Reading a minibinder's interface one substitution at a time: a Streptococcus GNAT acetyltransferase

The target is a GNAT-family acetyltransferase from Streptococcus, and the sequence below may be only one domain of it. GNAT enzymes transfer an acetyl group from acetyl-CoA to their substrates.

Target sequence: MDYFYIMPLPQDLALEIANQWRYQPPLDAYTISANPEIYAVMISPEARGDRFFAVIRNAALMGYFCIDQDGETVDIRLGMKPSLTGQGNGRAFYQAIEDYLVEHVQPASIKLTVASSHQVAQKLFHALGFTEIEKQAEYIKMEKKLVCD

The binder is a 72-residue minibinder.

Starting binder sequence: SLSKKQYEAYLKIKELTLEEKMKLIPGQKFEVKGDKVYVKDEDGNVLNEMSLETFEKMINFMGPKFYDKVVN

Predicted structure:
Amino acid sequence: MDYFYIMPLPQDLALEIANQWRYQPPLDAYTISANPEIYAVMISPEARGDRFFAVIRNAALMGYFCIDQDGETVDIRLGMKPSLTGQGNGRAFYQAIEDYLVEHVQPASIKLTVASSHQVAQKLFHALGFTEIEKQAEYIKMEKKLVCD
Amino acid sequence: SLSKKQYEAYLKIKELTLEEKMKLIPGQKFEVKGDKVYVKDEDGNVLNEMSLETFEKMINFMGPKFYDKVVN
């Protein structure tokens, strides 16, 4: 039985993610060191502020997410440890994040962006209740509206 | 928010040594070398490493909810 825990992203784990995590196509869009804007934010405690989180499974780092709240909508970026990708971990990883958001942020909707080339993630997010709200050549923006309950 | 049981578990966890806290996490083993902690599965495969400081912070965030369910 897996126990999920979410904590503010500590500096040493932020540096691991930013400098050491590498993804191969079709996941290469998620490599932080290849994305200068997000890289600069992730390596700076001041710039990260209170928007970045580690997702811990039992006692091991599983991934991270960050939030950008716009009214009742939260936009998230998330990334799972490269060694855990492609092994059926995605549903549990996302559900841990959504559970945190429901408990602590209470948004009306969640938005995220998926690489157009990442069909596995697109299928997963559709199965989780996301729909496409914007499609560009390299990216698809998706939204899940949280029904009031 | 913490229930009364969760708060009492928090107080008990606060008094535990790091080794005692490590034993509360099921299905995982830990090895401390210098200022790093290596997190391992039951077969001994390294799942990840982190600083001792980060590991202690993680335990403090896990503790009240986890400890109450495992110990009580």
């Amino acid at each position: 039985m897996d126990y999920f825990y979410i904590m503010p992203l500590p500096q040493d784990l932020a540096l691991e993610i930013a400098n050491q995590w590498r993804y191969q196509p079709p996941l290469d869009a998620y490599t932080i060191s290849a994305n200068p804007e997000i890289y600069a934010v992730m390596i700076s405690p001041e710039a990260r502020g209170d928007r970045f989180f580690a997702v811990i499974r039992n006692a091991a780092l599983m991934g991270y997410f960050c939030i950008d709240q716009d009214g009742e909508t939260v936009d998230i970026r998330l990334g799972m440890k490269p060694s855990l990708t492609g092994q059926g971990n995605g549903r549990a990883f996302y559900q841990a994040i959504e559970d945190y958001l429901v408990e602590h942020v209470q948004p009306a909707s969640i938005k995220l962006t998926v690489a157009s080339s990442h069909q596995v993630a697109q299928k997963l997010f559709h199965a989780l209740g996301f729909t496409e709200i914007e499609k560009q050549a390299e990216y698809i923006k998706m939204e899940k509206k949280l029904v009031c309950d | 928010s913490l229930s009364k049981k969760q708060y009492e578990a928090y107080l008990k966890i606060k008094e535990l040594t790091l080794e005692e806290k490590m034993k509360l996490i099921p299905g995982q083993k830990f090895e401390v070398k210098g200022d790093k902690v290596y997190v391992k599965d039951e077969d001994g495969n390294v799942l990840n490493e982190m600083s001792l400081e980060t590991f202690e912070k993680m335990i403090n965030f896990m503790g009240p909810k986890f400890y109450d369910k495992v110990v009580n």

The structures and binding outcomes discussed here all came from computation; nothing was measured.

The site on the target combined a greasy patch (Y3, F4, Y5, M7, I56, A59, A60, L61) with a more polar edge (D12, E16, N58, K81). The binder met it with two surfaces. Its three strands supplied I25, just ahead of the first strand, then Q28, F30, V39, L47, N48 and S51, which lay near A59, A60, L61, D12 and K81. Its third helix supplied T54, M58, F61, M62, K65 and F66, which ran from P10 and D12 across M7 and Y5 to Y3. Each mutant below was compared with the current lead, which at the outset was the starting design.

1. The first mutant carried the substitution F66Q. Binder F66, on the third helix, packed against target Y3. Our calculations indicated that F66Q disfavored complex formation with the target, so the starting design stayed the current lead. Q66 could not be placed reliably in the model. A likely reason is that a polar amide is a poor replacement for an aromatic ring beside a tyrosine.

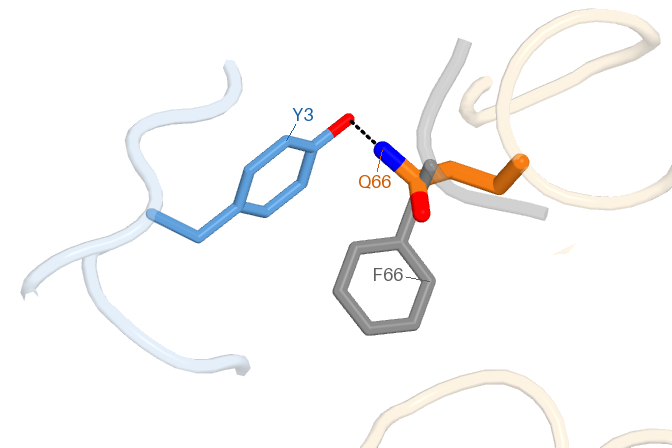
Close-up of F66Q, with the old side chain in gray, the new one in orange and target residue Y3 in blue. Here and below, any dashes link polar atoms that lie close in one sampled model; the text goes by what most predictions agree on, which may be fewer bonds.

2. The next mutant was E49M, on the third strand. Binder E49 sat at the margin of the interface, only grazing target L13 and E16. E49M was predicted to be neutral for binding, and the lead did not change. M49 grazed the same two residues, while binder M62 picked up a contact with N58. The side chain probably had too little contact for its identity to matter much.

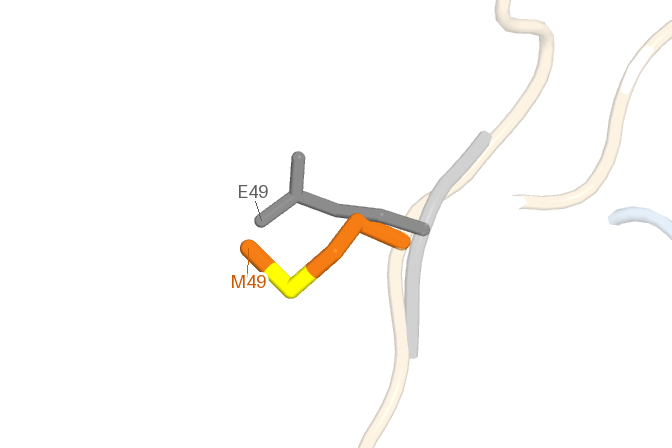
Close-up of E49M, with no target residue close enough to be drawn.

3. This mutant tested F61A. Binder F61, on the third helix, packed against target Y5, M7 and P8. Once F61A was made, the binder was expected to grip the target about as tightly as the current lead did, so the substitution was not kept. A61 still touched Y5 but lost M7 and P8, and the side chain of Q28 moved its hydrogen bond from the backbone of A59 to that of N58. The lost packing did not show up as a predicted cost, and the contacts don't say why.

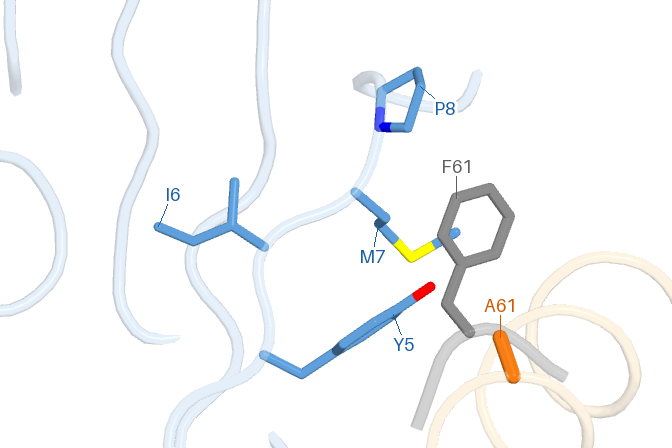
Close-up of F61A, with target residues Y5, I6, M7 and P8.

4. The same position was then changed to glycine, F61G, again replacing a ring that packed on Y5, M7 and P8. With F61G, the binder may well bind the target more avidly, according to the model, and this mutant became the current lead. G61 only brushed Y5. Elsewhere, the side chain of N48 gained a hydrogen bond to E16, M62 reached A59, and Q28 bonded to the backbone of N58 rather than A59. Q28 lost its packing on A59, and V39 lost its packing on A60. Perhaps removing the bulk let neighboring residues settle better, though alanine had not been enough to show a gain.

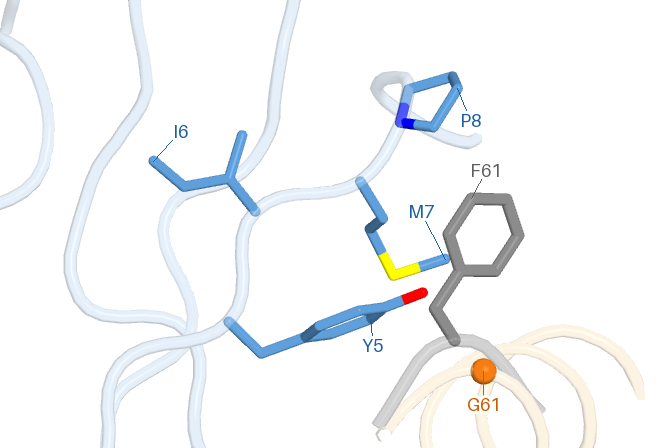
Close-up of F61G, with target residues Y5, I6, M7 and P8.

5. Three substitutions came together here: N48Y, T54F and I59L. In the lead, N48 packed on A60 and L61, and its side chain hydrogen-bonded to E16 and to the backbone of L61. T54 packed on P10, D12 and L13 and hydrogen-bonded to D12, while I59 had no steady contact. Here's the takeaway for N48Y, T54F and I59L: predicted binding deteriorated sharply, and the lead stayed put. None of the new side chains had a trustworthy position. Phenylalanine cannot make T54's hydrogen bond, which may have contributed, but the three effects cannot be separated.

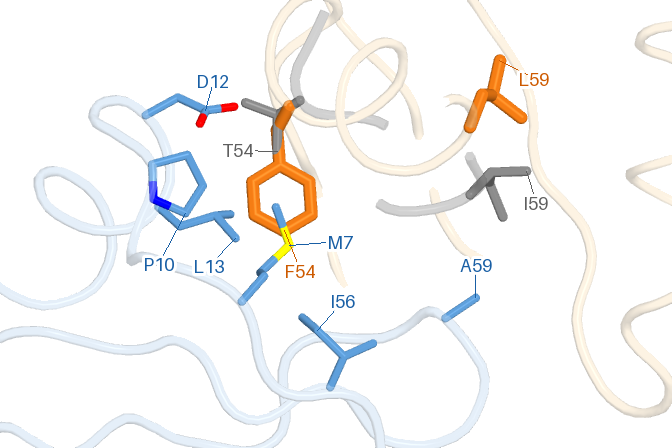
Close-up of T54F and I59L, laid onto the earlier design's pose, with target residues M7, P10, D12, L13, I56 and A59.

6. This mutant combined I25F, G61Y and M62L. I25 packed on A59, G61 brushed Y5, and M62 packed on Y3, Y5 and A59. Our calculations indicated that the trio strongly disfavored complex formation with the target, so none of it was carried forward. F25 had no steady contact, Y61 packed on Y5, and L62 kept only Y5. V39 gained A60 and M58 traded M7 for Y5, but N48 lost its bond to E16 and T54 its packing on D12. Renewed bulk at position 61 is one plausible culprit among the three.

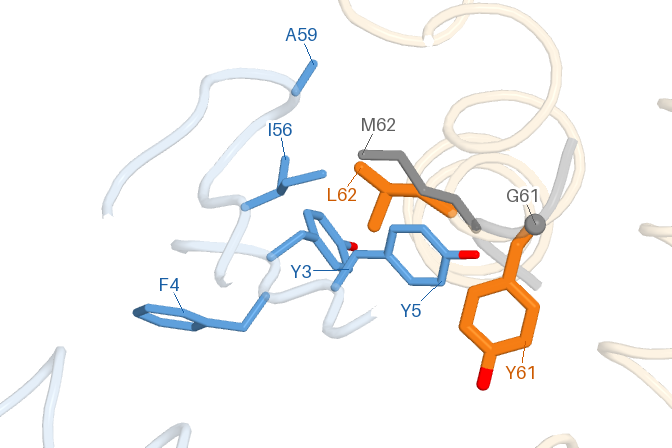
Close-up of M62L and G61Y, with target residues Y3, F4, Y5, I56 and A59.

7. Next came L47N, G61E and M62K. L47 packed on A60 and made a backbone hydrogen bond to K81, G61 brushed Y5, and M62 covered Y3, Y5 and A59. The combination was predicted to be strongly unfavorable for binding, and the lead was unchanged. No new side chain could be placed with confidence. Polar or charged groups had replaced two hydrophobic contacts, a likely penalty, though the shares are unknown.

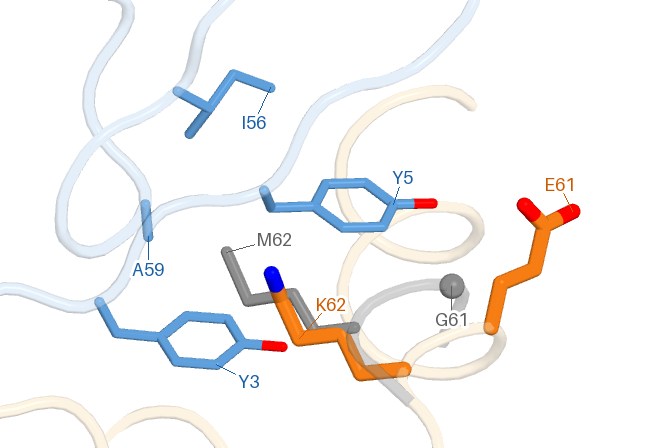
Close-up of M62K and G61E, with target residues Y3, Y5, I56 and A59.

8. E15S changed a residue on the binder's first helix that had no steady contact with the target. Once E15S was made, the binder was expected to grip the target about as tightly as the current lead did, and the substitution was not adopted. S15 made no contact either, though K69 gained one with M1. Distance from the interface probably explains the small effect.

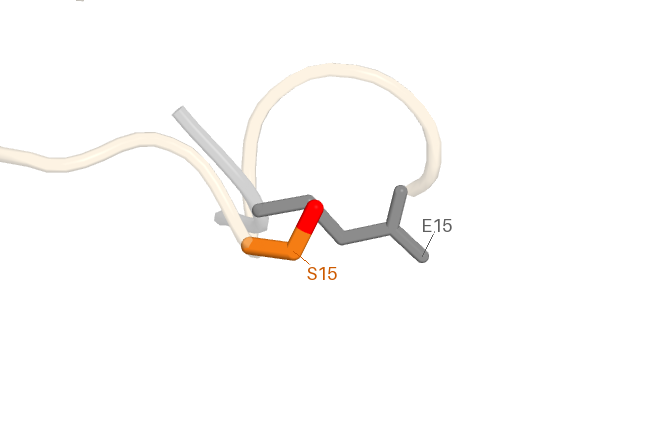
Close-up of E15S, with no target residue close enough to be drawn.

9. Q28Y, E49R and M58W were made together. Q28 packed on N58 and hydrogen-bonded to its backbone, E49 grazed L13 and E16, and M58 packed on M7, I56 and A59. With these three, the binder may well bind the target less avidly, the model suggested, so the lead held. Y28 kept its bond and added A59, R49 still only grazed its neighbors, and W58 exchanged M7 for Y5. S51 packed on D12, K57 on M7 and K69 on M1. I25 lost A59, however, and N48 lost its hydrogen bonds to E16 and to the backbone of L61, which may account for part of the drop.

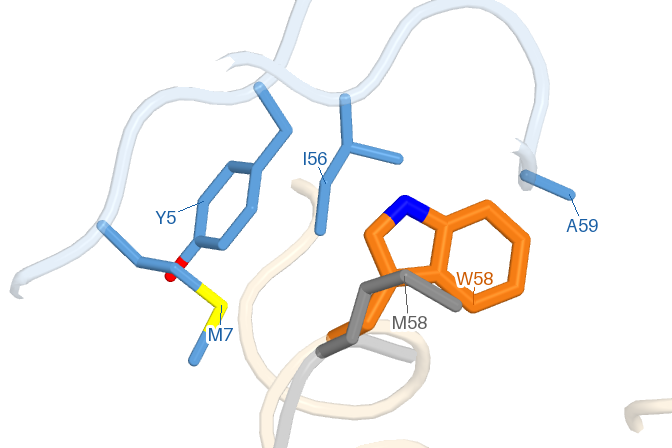
Close-up of M58W, with target residues Y5, M7, I56 and A59.

10. Q28E was a single substitution on the first strand, where Q28 packed on N58 and hydrogen-bonded to its backbone. Here's the takeaway for Q28E: predicted binding improved, and E28 joined F61G in the current lead. E28 still packed on N58 but no longer showed the hydrogen bond. I25 lost A59 and N48 lost its bond to E16. The contacts, fewer than before, do not explain the gain.

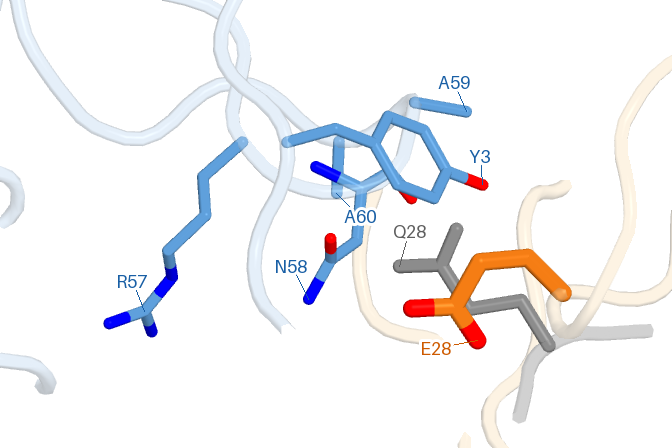
Close-up of Q28E, with target residues Y3, R57, N58, A59 and A60.

11. This mutant carried F30L, S51I and M58L. F30 packed on A59, S51 hydrogen-bonded to D12 through both its backbone and its side chain, and M58 packed on M7 and A59. Our calculations indicated that the set disfavored complex formation with the target, and it was dropped. L30 had no steady contact. I51 packed on D12 and kept only the backbone bond, while L58 touched Y5, M7, I56 and A59, and I25 regained A59. Isoleucine's inability to hydrogen-bond to D12 may have hurt, alongside the loss at position 30.

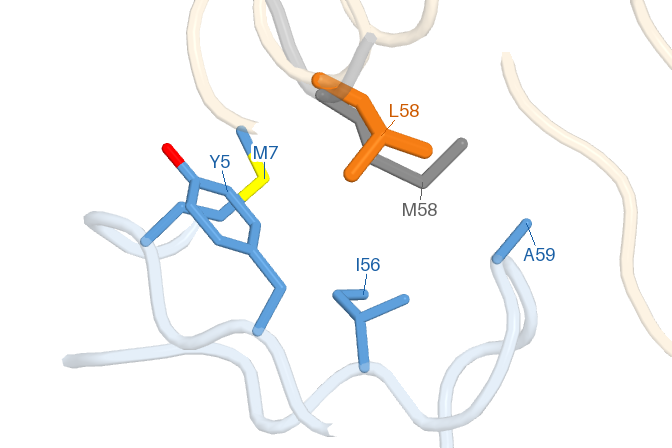
Close-up of M58L, with target residues Y5, M7, I56 and A59.

12. F30L returned with M58F and F66V. F30 packed on A59, M58 on M7 and A59, and F66 on Y3. The trio was predicted to be unfavorable for binding, and the lead remained as it was. L30 and V66 only grazed A59 and Y3, while F58 packed on Y5, I56 and A59. Smaller side chains in place of two aromatic rings probably gave up useful contact, though M58F may also have played a part.

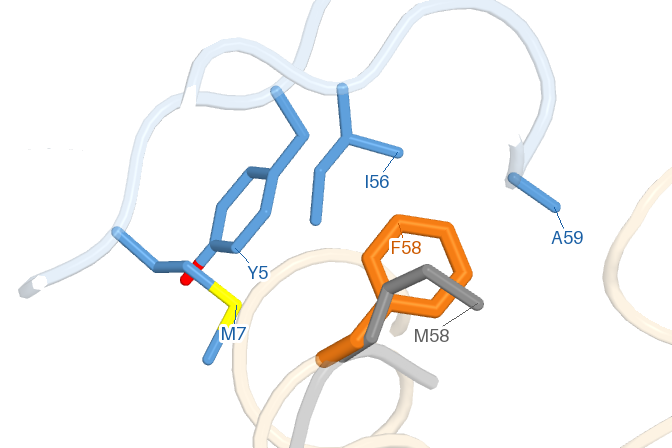
Close-up of M58F, with target residues Y5, M7, I56 and A59.

13. Here F30L was joined by L47E and S51D. F30 packed on A59, L47 packed on A60 and made a backbone bond to K81, and S51 bonded to D12 through backbone and side chain. Once these were made, the binder was expected to grip the target far more loosely than the current lead did, so all three were discarded. L30 grazed A59, and E47 kept its backbone bond but lost A60. D51 kept its backbone bond and packed on D12, but lost the side-chain bond. I25 gained A59 and M58 gained Y5. Repulsion between the negative charges of D51 and target D12 is a likely contributor.

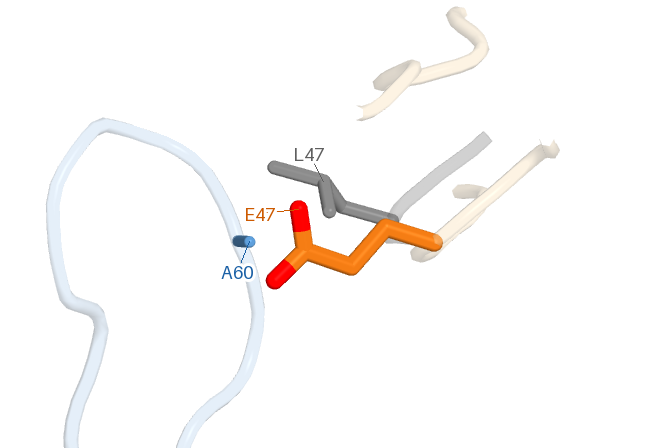
Close-up of L47E, with target residue A60.

14. M22E, M58V and M62I were combined. M22 had no steady contact, M58 packed on M7 and A59, and M62 packed on Y3 and Y5. With this trio, the binder may well bind the target more avidly, by our prediction, and all three entered the current lead. V58 packed on I56 and A59, and I62 reached Y3, F4, Y5 and N58. E28 swapped its packing on N58 for a side-chain hydrogen bond to the backbone of A59, N48 regained E16, and K57 touched M7, though L47 lost A60. The wider hydrophobic contact at position 62 may have helped, but no single substitution can claim the gain.

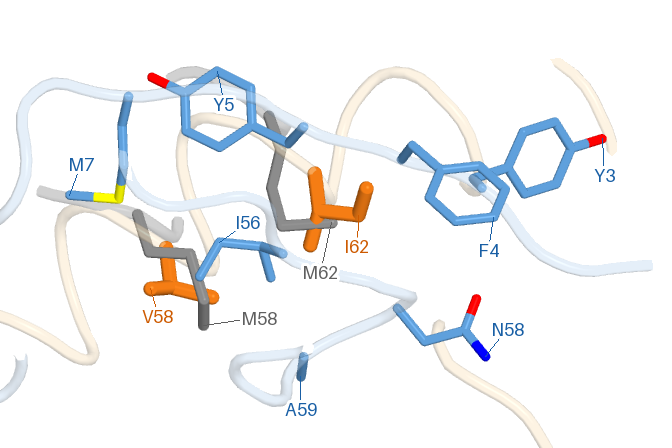
Close-up of M58V and M62I, with target residues Y3, F4, Y5, M7, I56, N58 and A59.

15. This mutant carried E49D, F66Q and K69F. E49 grazed L13 and E16, F66 packed on Y3 and N58, and K69 packed on Y3. Here's the takeaway for E49D, F66Q and K69F: predicted binding deteriorated badly, and the lead stood. None of the three new side chains was placed reliably. F66Q had already looked harmful alone, in the starting design, so losing the ring beside Y3 probably contributed here too.

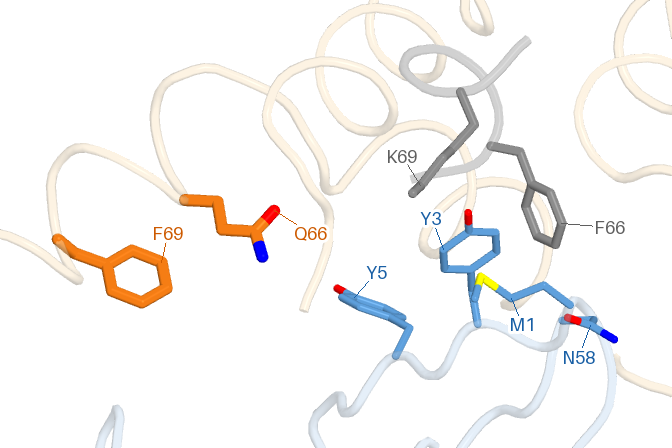
Close-up of K69F and F66Q, laid onto the earlier design's pose, with target residues M1, Y3, Y5 and N58.

16. I62M put methionine back at position 62, where I62 packed on Y3, F4, Y5 and N58. Our calculations indicated that I62M was neutral toward complex formation with the target, so isoleucine stayed in the lead. M62 kept all but F4. I25 gained N58 and the side chain of K65 bonded to the backbone of F4, while F66 lost N58 and K69 lost Y3. Both side chains are hydrophobic and of similar size, which probably explains the tie.

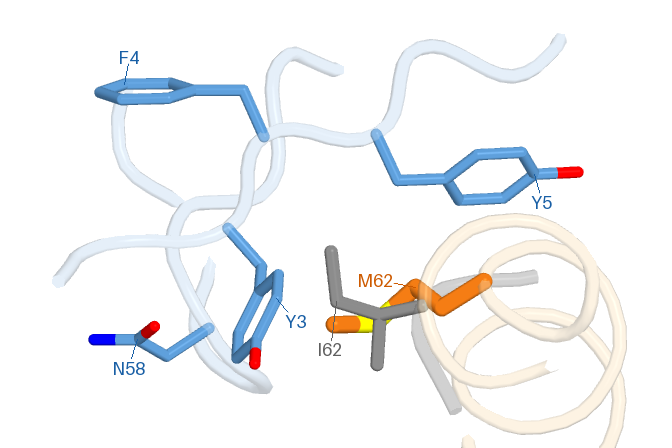
Close-up of I62M, with target residues Y3, F4, Y5 and N58.

17. T54S, G61R and I62K were made together. T54 packed on P10, D12 and L13 and bonded to D12, G61 brushed Y5, and I62 packed on Y3, F4, Y5 and N58. The set was predicted to be strongly unfavorable for binding, and nothing was carried forward. The new side chains had no dependable positions. A charged lysine is a poor match for the largely aromatic surface under position 62, a likely but not isolated cause.

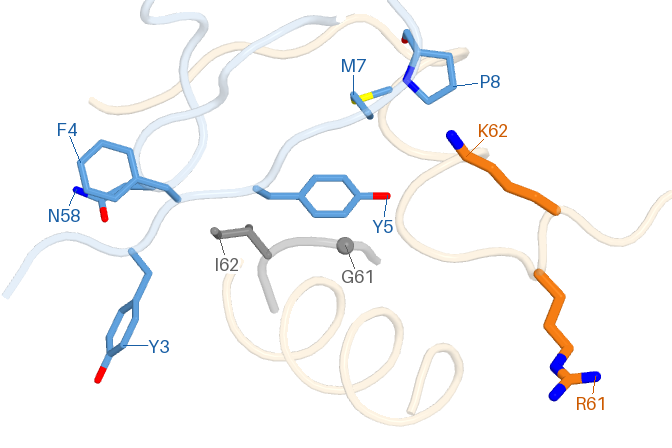
Close-up of I62K and G61R, laid onto the earlier design's pose, with target residues Y3, F4, Y5, M7, P8 and N58.

18. This mutant joined V58I, G61I and F66M. V58 packed on I56 and A59, G61 brushed Y5, and F66 packed on Y3 and N58. Once the three were made, the binder was expected to grip the target far more loosely than the current lead did, and the lead was kept. I58 added M7, I61 packed on Y5, and L47 regained A60, but M66 lost N58 and I62 lost F4. Bulk at position 61 may again have been costly despite the added contact.

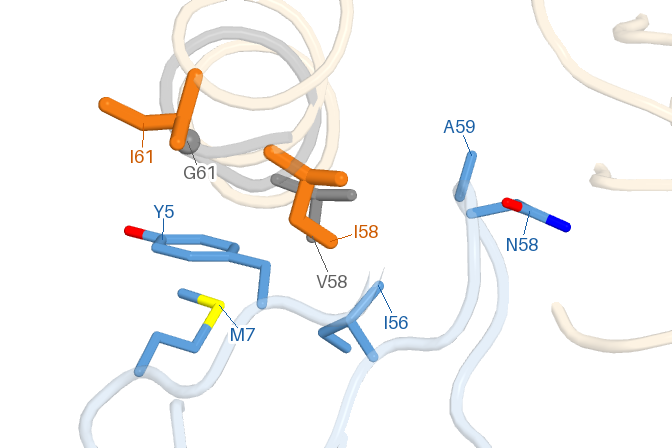
Close-up of V58I and G61I, with target residues Y5, M7, I56, N58 and A59.

19. I13V, L16M and E49V were combined. I13 and L16 had no steady contact, and E49 grazed L13 and E16. With these substitutions, the binder may well bind the target more avidly, the model predicted, and all three were carried forward. V13 and M16 still made no contact, and V49 grazed the same two residues. The contacts therefore do not explain the gain, and E49M had earlier been neutral.

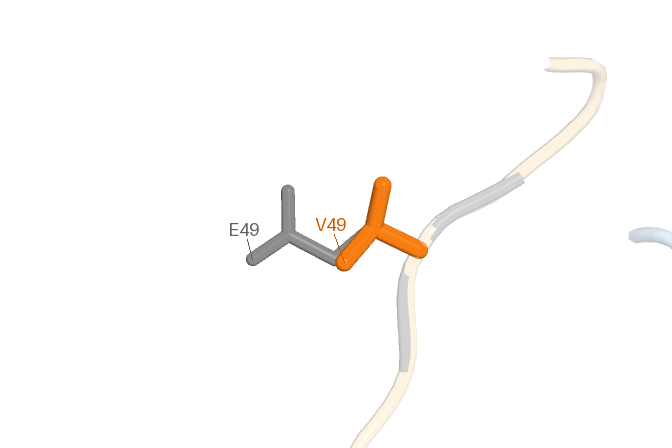
Close-up of E49V, with no target residue close enough to be drawn.

That mutant was the overall best, with predicted binding far better than the starting design's. It carried I13V, L16M, M22E, Q28E, E49V, M58V, F61G and M62I.

Final binder sequence: SLSKKQYEAYLKVKEMTLEEKEKLIPGEKFEVKGDKVYVKDEDGNVLNVMSLETFEKVINGIGPKFYDKVVN

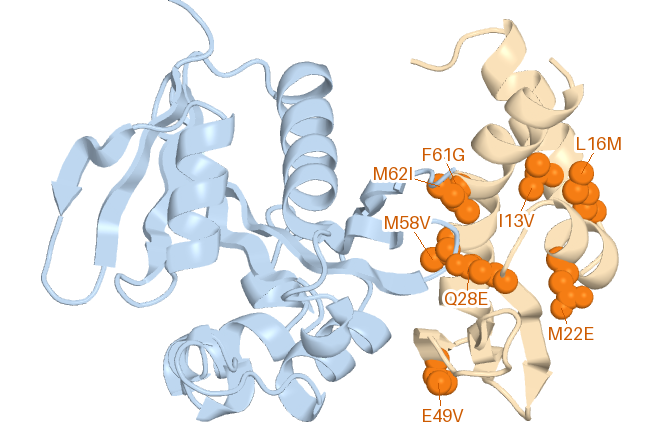
The whole final complex, with the target in pale blue, the binder in pale orange and the side chains that differ from the start as orange spheres.

What does this target want from a binder? The predictions favor a hydrophobic third helix with room at its center. Position 66 should keep phenylalanine against Y3: glutamine was worse on its own, and valine and methionine appeared only in losing combinations. Position 62 suits isoleucine or methionine over Y3 and Y5, while lysine appeared in two badly losing sets and leucine in one. Position 58 accepted valine or methionine near A59; larger aromatics, leucine and isoleucine all came in losing groups, so their own effects are unproven. Position 61 is best left as glycine, since alanine only matched phenylalanine, and tyrosine, isoleucine, glutamate and arginine all sat in strongly losing mutants.

On the polar side, the predictions favor keeping S51 and T54, whose side chains hydrogen-bond to D12, and N48, which bonds to E16 and the backbone of L61. An acidic residue facing D12 is best avoided. Glutamate was preferred to glutamine at position 28, for reasons the contacts leave open. F30 beside A59 and L47, with its backbone bond to K81, also look worth keeping, though their replacements were tested only in groups. Position 49 is more forgiving of hydrophobic residues, and the gains that came with changes at positions 13, 16 and 22, away from the interface, cannot be assigned to any one of them.